# Design review: a nanobody against a Paniceae thioredoxin domain

The nanobody covers a mixed surface on its target, a thioredoxin domain-containing protein from Paniceae. The site runs from a loop bearing tryptophan and cysteine, across a stretch of accessible backbone, to a short helix with nonpolar side chains and an acidic edge.

Target sequence: MGCCGSSAVDDEEHLDYSAGKVTIIPDLRCWELKLNEASELGQTVVVKFSATWCGPCRNAAPVFAELSLKHSDLLFMSIDVDELPELVTQFDVRATPTFIFMRDKKEIDKLVGGNQEDLQKKFDPYCQQN

Starting nanobody (VHH): QVQLVESGGGLVQAGGSLRLSCAASGRTSGISSMGWFRQAPGKERESVAAIRWRDGRAHYADSVKGRFTISRDNSKNTVYLQMNSLKPEDTAVYYCAAIQLHPGYGIHIDIYWGQGTQVTVSS

Backbone model:
Amino acid sequence: MGCCGSSAVDDEEHLDYSAGKVTIIPDLRCWELKLNEASELGQTVVVKFSATWCGPCRNAAPVFAELSLKHSDLLFMSIDVDELPELVTQFDVRATPTFIFMRDKKEIDKLVGGNQEDLQKKFDPYCQQN
Amino acid sequence: QVQLVESGGGLVQAGGSLRLSCAASGRTSGISSMGWFRQAPGKERESVAAIRWRDGRAHYADSVKGRFTISRDNSKNTVYLQMNSLKPEDTAVYYCAAIQLHPGYGIHIDIYWGQGTQVTVSS
Repeated sequence: MGCCGSSAVDDEEHLDYSAGKVTIIPDLRCWELKLNEASELGQTVVVKFSATWCGPCRNAAPVFAELSLKHSDLLFMSIDVDELPELVTQFDVRATPTFIFMRDKKEIDKLVGGNQEDLQKKFDPYCQQN
Repeated sequence: QVQLVESGGGLVQAGGSLRLSCAASGRTSGISSMGWFRQAPGKERESVAAIRWRDGRAHYADSVKGRFTISRDNSKNTVYLQMNSLKPEDTAVYYCAAIQLHPGYGIHIDIYWGQGTQVTVSS
């Protein structure tokens, strides 16, 4: 039973994830539910901290969405720094965009900034050839 | 630079109440939220409560819901934490935190911490 990604999320605020499977997290309840689900599945989570008024965040949104299709075994999530300041403080987020990689509800890696090459490189360990 | 000054901590018996306050001063434009964290000896710092500045929406840790209330002074950059029905498990150093957003080409986020105020709840 999903609590996230409803049409009530402010897609008009210029973060375009329409090309992919990015879960928009509107509150702490949804955050906890999604982390619990991912932990039960042993799934790695990638969290993008963003603001709609942030140009680099808007530029990174379609790339993030494309990565979510390429790495469909990972859970991709988007956090608005204005909506969830508790998480900004918890993960010591000092710039947007910031990407946090998580396993079993714990941070395992962090990338600051919207550089596409750096972001793609973070996914090298998750590239699997069948 | 933003400075945060906490007050209101102290010693109280279980079941009692305390009210913490935190005043922000300095270059406070762009503060988007303020809140409280706590750290007990030998434990990690944990979130307690936070309030979003633009609309006053509050969030609470499950361990304090129904007992603690965060509020703000409409005319000042000050937040309060009303702590009721205190338990020995609430004993910790309580830290005020503030998030300041700096819009521009890149988004910079400053996170400020107060010095902490001790809350001790005796059984």

All structures and changes in binding described here are predicted, not measured. Residues are numbered sequentially along each chain, not by an antibody scheme.

At the start, the binder's CDR2 arginines R52 and R54 pair with target E83, and framework residues F37 and W113 rest on target T89. In CDR3, I107 and I109 form backbone hydrogen bonds with target T96 and R94, respectively.

## Round 1: I99L, L101F, G106E

Benchmarked against the start, this CDR3 variant ranks far higher for predicted binding. L99 keeps its place on target P85 and V88. F101 extends the leucine's contact with target W53 to V81 and D82, and E106 reaches target P56, where glycine had no stable contact. Binder R52 also gains a salt bridge to target D82. Fuller packing may explain the gain, though no edit is isolated. All three carry forward.

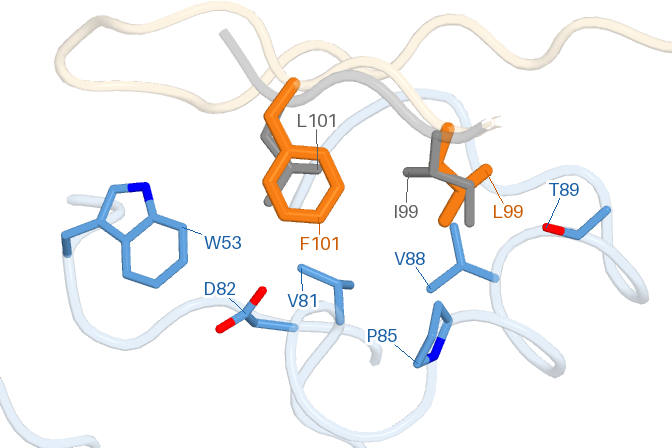
I99L and L101F beside target W53, V81, D82, P85 and V88, with old side chains gray, new ones orange and target residues blue. Here and below, any dashes link polar atoms that lie close in one sampled model; only those that persist from model to model count as bonds in the text.

## Round 2: Y105P, H108E, I111T

Should the binder carry these CDR3 edits, its affinity is expected to fall sharply. P105 loses the tyrosine's backbone bond to target G55 and most of its contact with P56, while position 108 remains peripheral. I111 lay against target T89, D92 and R94, but threonine only grazes T89, suggesting a costly loss of nonpolar packing. The round 1 design stays.

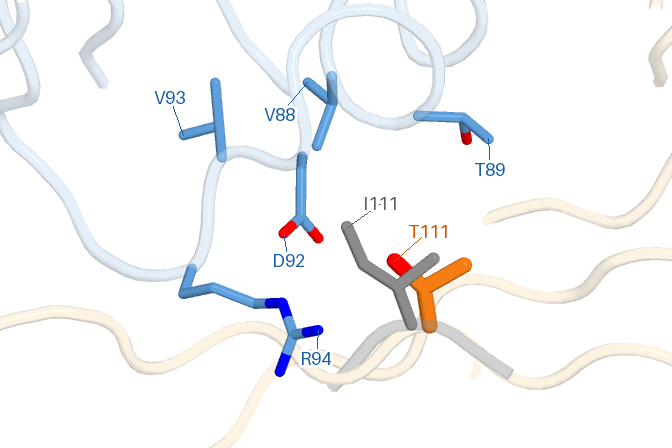
I111T beside target T89, D92 and R94.

## Round 3: L99I, F101L, I107V, I111T

Per the model, these edits probably lower affinity a great deal. I99 still meets target P85 and V88, and V107 keeps the backbone bond to target T96, but L101 gives up target D82. T111 again loses target D92 and R94, which makes it a suspect without singling it out. None is kept.

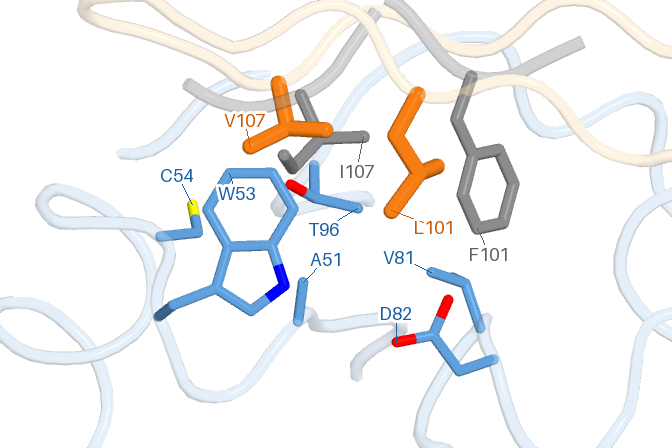
I107V and F101L beside target W53, C54, V81, D82 and T96.

## Round 4: R52Y, H59F, Y105G

Checked in silico, this set looks like a large downgrade. In CDR2, Y52 trades salt bridges with target D82 and E83 for contact with P85 and a bond to the E83 backbone. F59 still touches target E86 but cannot hydrogen-bond to it, and G105 in CDR3 loosens from target G55 and P56. These losses cannot be separated, and the set is dropped.

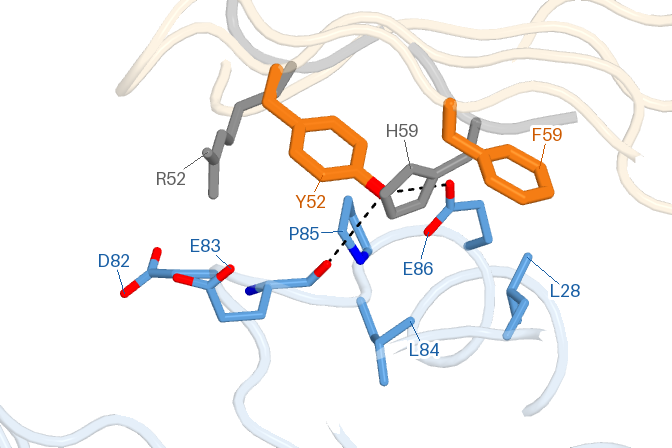
R52Y and H59F beside target D82, E83, P85 and E86.

## Round 5: L99D, G104I

The binder bearing these edits is predicted to engage far less tightly than the best design so far. No reliable pose emerges, so contacts cannot explain the result. G104 had no stable partner, whereas L99 sat on target P85 and V88, a nonpolar patch where a carboxylate would plausibly be costly to bury.

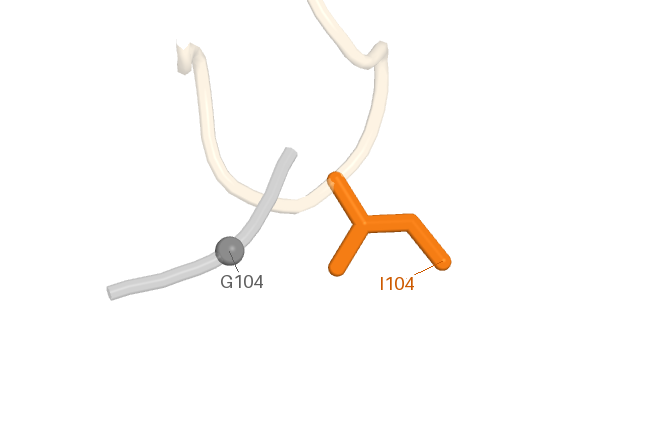
G104I with the variant laid onto the earlier pose, and no target residue near enough to draw.

## Round 6: G30S, R52M

Against the best design so far, this variant ranks higher for predicted binding. Position 30 in CDR1 has no lasting target contact before or after. M52 gives up the salt bridges to target D82 and E83 and settles on P85. Exposed salt bridges often contribute little, so nonpolar contact may be a good trade, although R52M is not tested alone. Both edits carry forward.

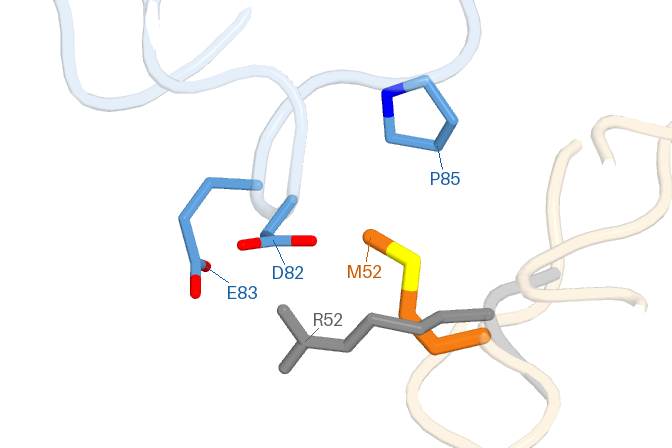
R52M beside target D82, E83 and P85.

## Round 7: S33P, F101Y, H108R, I111M

With these edits, affinity is expected to fall steeply. P33 in CDR1 stays on target P85, Y101 adds a hydrogen bond to the target V81 backbone, and R108 remains marginal. M111 keeps target T89 and D92 but loses R94. Such modest changes hardly explain the drop, though proline might strain CDR1. The round 6 design stays.

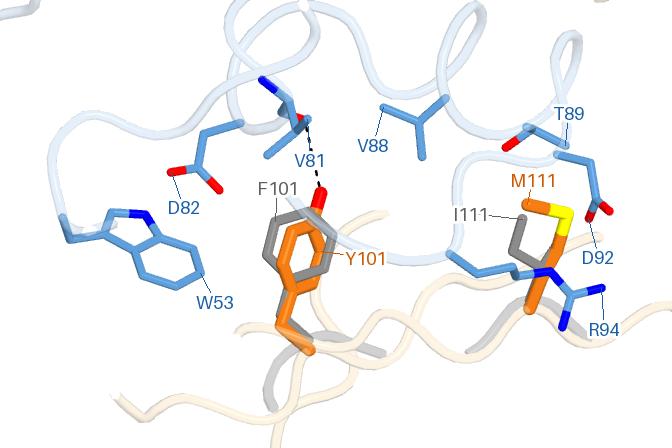
I111M and F101Y beside target W53, V81, T89, D92 and R94.

## Round 8: F101L, Y105F, I107V, H108E

Per the model, these edits probably leave affinity about the same. L101 keeps target W53 but loses V81, and F105 keeps target P56 but loses G55. V107 preserves the isoleucine's contacts, E108 stays peripheral, and binder I109 gains target V93. The trimmed side chains seem tolerable in this combination, but nothing is adopted.

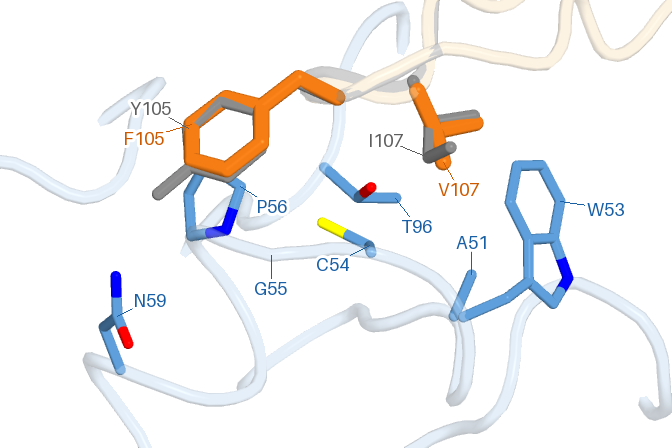
I107V and Y105F beside target W53, C54, G55, P56 and T96.

## Round 9: F101Y, E106D, I107L

In silico, this trio looks like a wash. Y101 exchanges packing against target W53 for a bond to the V81 backbone. D106, like the glutamate, only brushes target P56, and L107 holds target W53 and T96 but loses C54. New contacts from binder F37, L99 and I109 may offset the losses. The round 6 design remains.

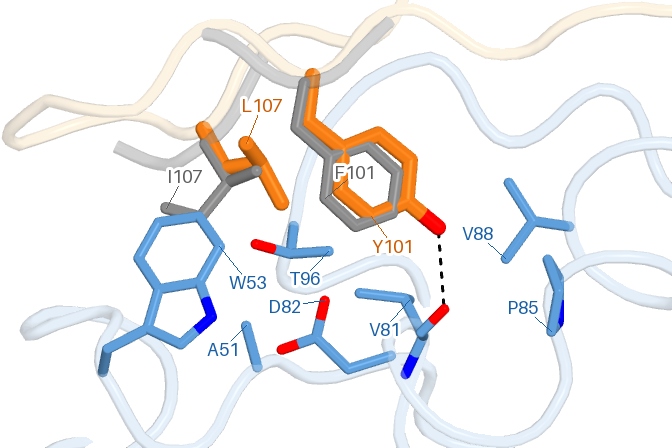
I107L and F101Y beside target W53, V81 and T96.

## Round 10: W53F, Y105D, I107T, H108R

The binder bearing these edits is modelled to engage more tightly than the best design so far. T107 loses target C54 but keeps W53 and the backbone bond to T96, and adds another hydrogen bond to T96. Threonine offers a branched shape plus a hydroxyl, which may suit this partly polar spot, though the credit could lie elsewhere.

The binder's own residue 53 makes no stable contact either way, D105 largely withdraws from target G55 and P56, and R108 still skims target R94 and A95. All four carry forward.

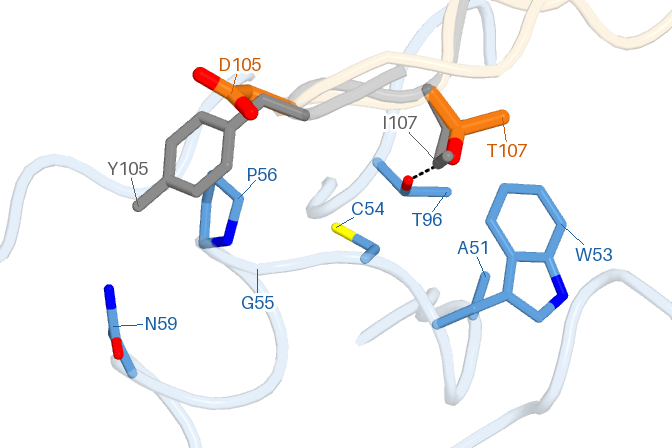
I107T and Y105D beside target W53, C54, P56 and T96.

## Round 11: F101M, E106Q

Benchmarked against the round 10 design, this variant ranks far lower for predicted binding. M101 retains target W53 but loses V81 and D82, while Q106 gains only glancing contacts. The pose shifts, pulling binder S33 and F37 off target P85, T89 and Q90. The phenyl ring may help seat the binder, although leucine sufficed in round 8.

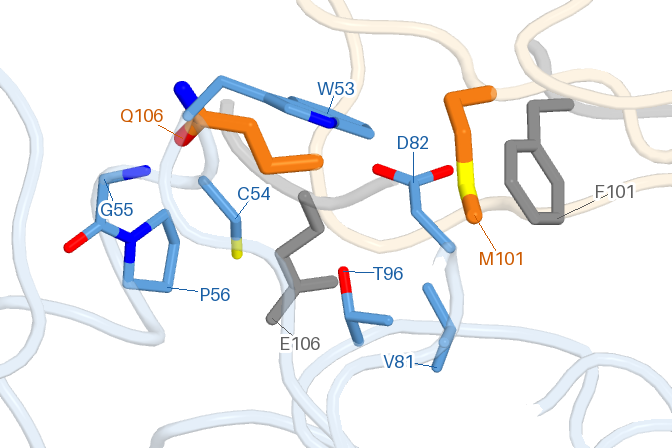
F101M and E106Q beside target W53, V81, D82 and T96.

## Round 12: R54E, L99K, F101E

Should the binder carry these charged replacements, its predicted affinity drops heavily. It adopts a different pose, with K99 leaving target P85 and V88 for W53, and neither glutamate holding a contact. Charges probably suit the nonpolar sites of 99 and 101 poorly, and target D82, formerly near both R54 and F101, may repel the glutamates.

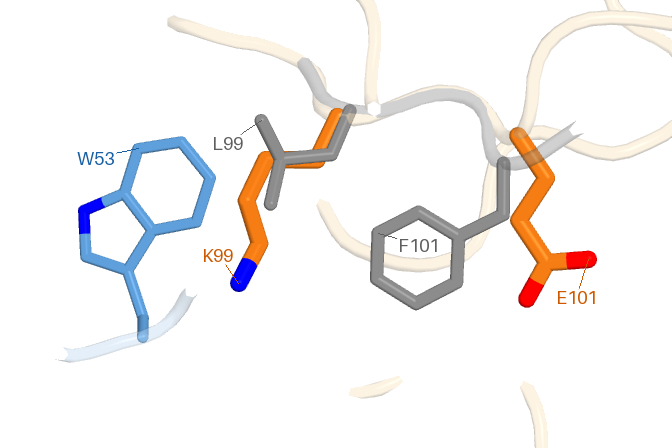
L99K and F101E near target W53, with the old binder laid onto the new pose.

## Round 13: R57Q, T107S

According to the model, this pair probably makes little difference to affinity. Q57 in CDR2 loses the salt bridge to target E83. S107 loses target W53 and the extra hydrogen bond to T96 but keeps the backbone bond, while binder I109 gains target V81. The lost contacts appear dispensable or compensated. The round 10 design stays.

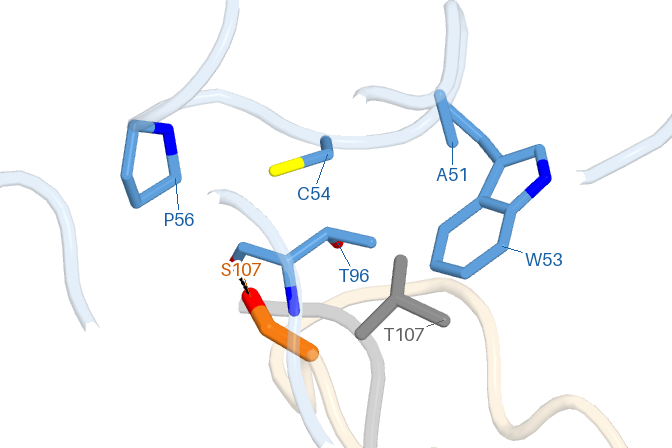
T107S beside target W53, C54 and T96.

## Round 14: S33Q, P103L, I109L

Checked computationally, these edits look like a major downgrade. The binder docks differently: Q33 moves from target P85 to W53, and L103 loses the proline's contact with target W53. L109 leaves target V88 and R94 for C54 and P56, its backbone now pairing with T96. The original fit may depend on side-chain shape at any of the three positions.

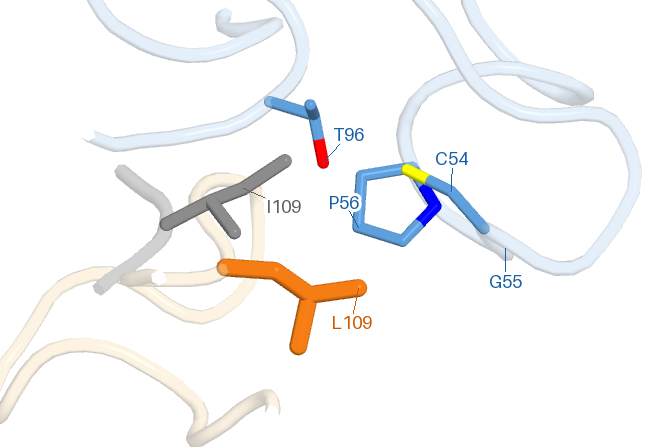
I109L beside target C54, P56 and T96, with the old binder laid onto the new pose.

## Round 15: A50W, F101W, D105L, T107I

This variant is predicted to bind less tightly than the best design so far. W50 in CDR2 spreads over target P85, E86 and T89, where alanine hardly reached. However, W101 loses target D82, L105 has no stable partner, and I107 regains target C54 but lacks the side-chain bond to T96. Added bulk apparently does not guarantee a better fit.

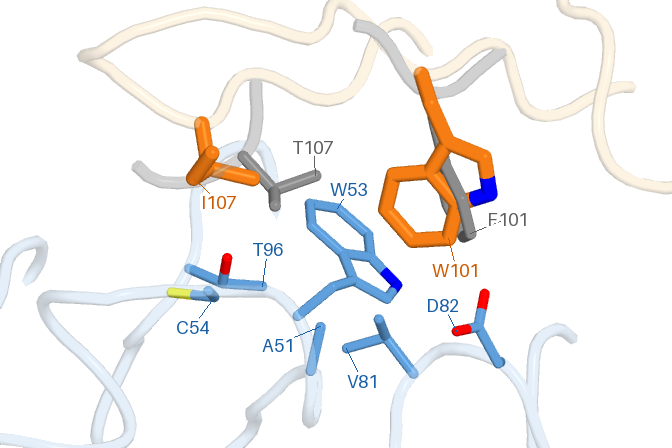
T107I and F101W beside target W53, C54, V81, D82 and T96.

## Round 16: P103E, R108Y, I109D

Set against the best design so far, this variant ranks far lower for computed binding. In a different pose, E103 loses target W53, and Y108 reaches target A95, V112 and G113. D109 abandons target V88 and R94 for P56 and the T96 backbone. As in round 14, editing 103 and 109 together accompanies a changed backbone pairing, so charge need not be the cause.

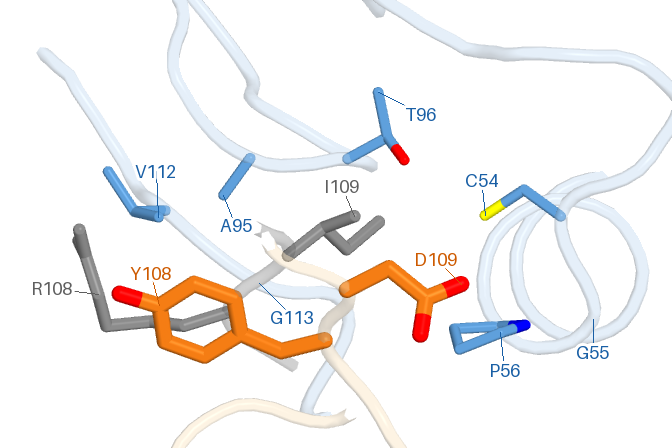
I109D and R108Y beside target P56, A95, T96 and V112, with the old binder laid onto the new pose.

## Round 17: R54H, L99Y

With this pair, affinity is expected to fall a long way. H54 loses a faint contact with target D82. The pose changes, and Y99 leaves target P85 and V88 to lie against W53 and hydrogen-bond to D82. Tyrosine is plausibly too large or too polar for the leucine's site.

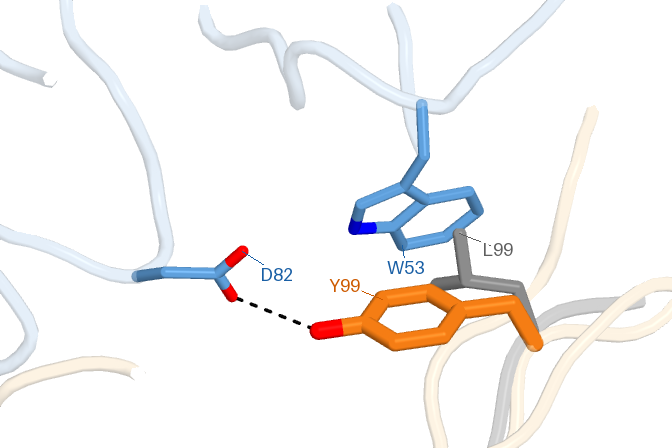
L99Y beside target W53 and D82, with the old binder laid onto the new pose.

## Round 18: F101I, R108Y

Per the model, these edits probably weaken binding greatly. Y108 firms up contact with target A95, but I101 keeps only target W53, losing V81 and D82. The pose slips much as in round 11, with binder S33 and F37 losing target P85, T89 and Q90. The resemblance points toward position 101, though both rounds include a second edit.

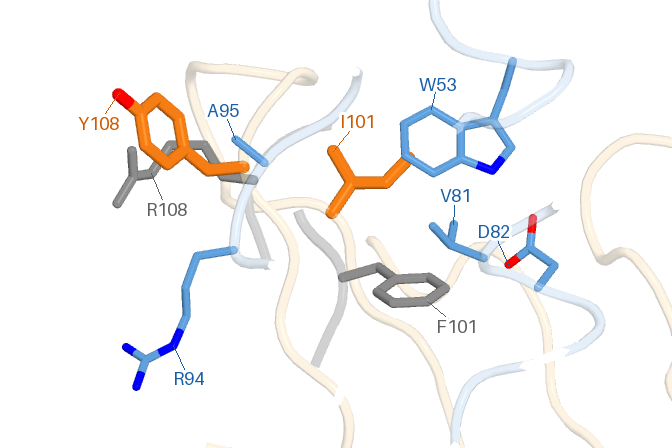
F101I and R108Y beside target W53, V81, D82, R94 and A95.

## What this target wants from a binder

The best design overall comes from round 10 and ranks far above the start for predicted binding, with a confidently modelled interface. It carries G30S, R52M, W53F, I99L, L101F, Y105D, G106E, I107T and H108R.

Final sequence: QVQLVESGGGLVQAGGSLRLSCAASGRTSSISSMGWFRQAPGKERESVAAIMFRDGRAHYADSVKGRFTISRDNSKNTVYLQMNSLKPEDTAVYYCAALQFHPGDETRIDIYWGQGTQVTVSS

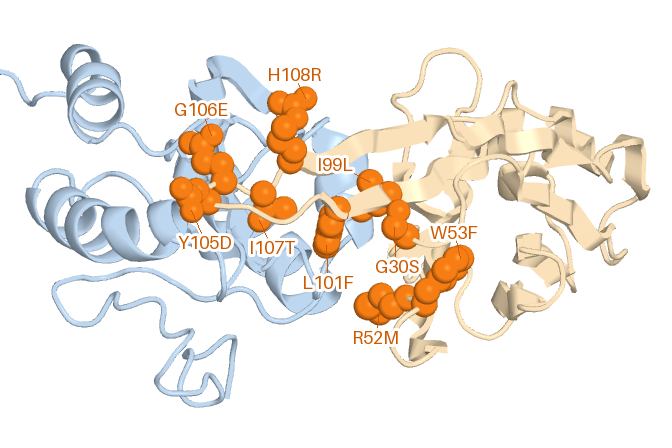
The final complex, with the target pale blue, the binder pale orange and side chains that differ from the start as orange spheres.

The predictions favor a nonpolar CDR3 core: L99 on target P85 and V88, F101 and P103 on target W53, I109 on target V88 and R94, and I111 across target T89, D92 and R94. Backbone bonds from binder 107 and 109 to target T96 and R94 align the loop. Threonine is the leading choice at 107, although several small or aliphatic residues appear tolerated. Phenylalanine is the safest at 101, with leucine and tyrosine acceptable in some combinations.

Around this core, binder S33, F37, M52, H59 and W113 cover the target helix, and salt bridges to target D82 and E83 seem optional. Because every round combines edits, these preferences remain inferences. The predictions argue against charged or bulky residues at 99, against methionine, isoleucine or glutamate at 101, against replacing I111, and against changing P103 and I109 together.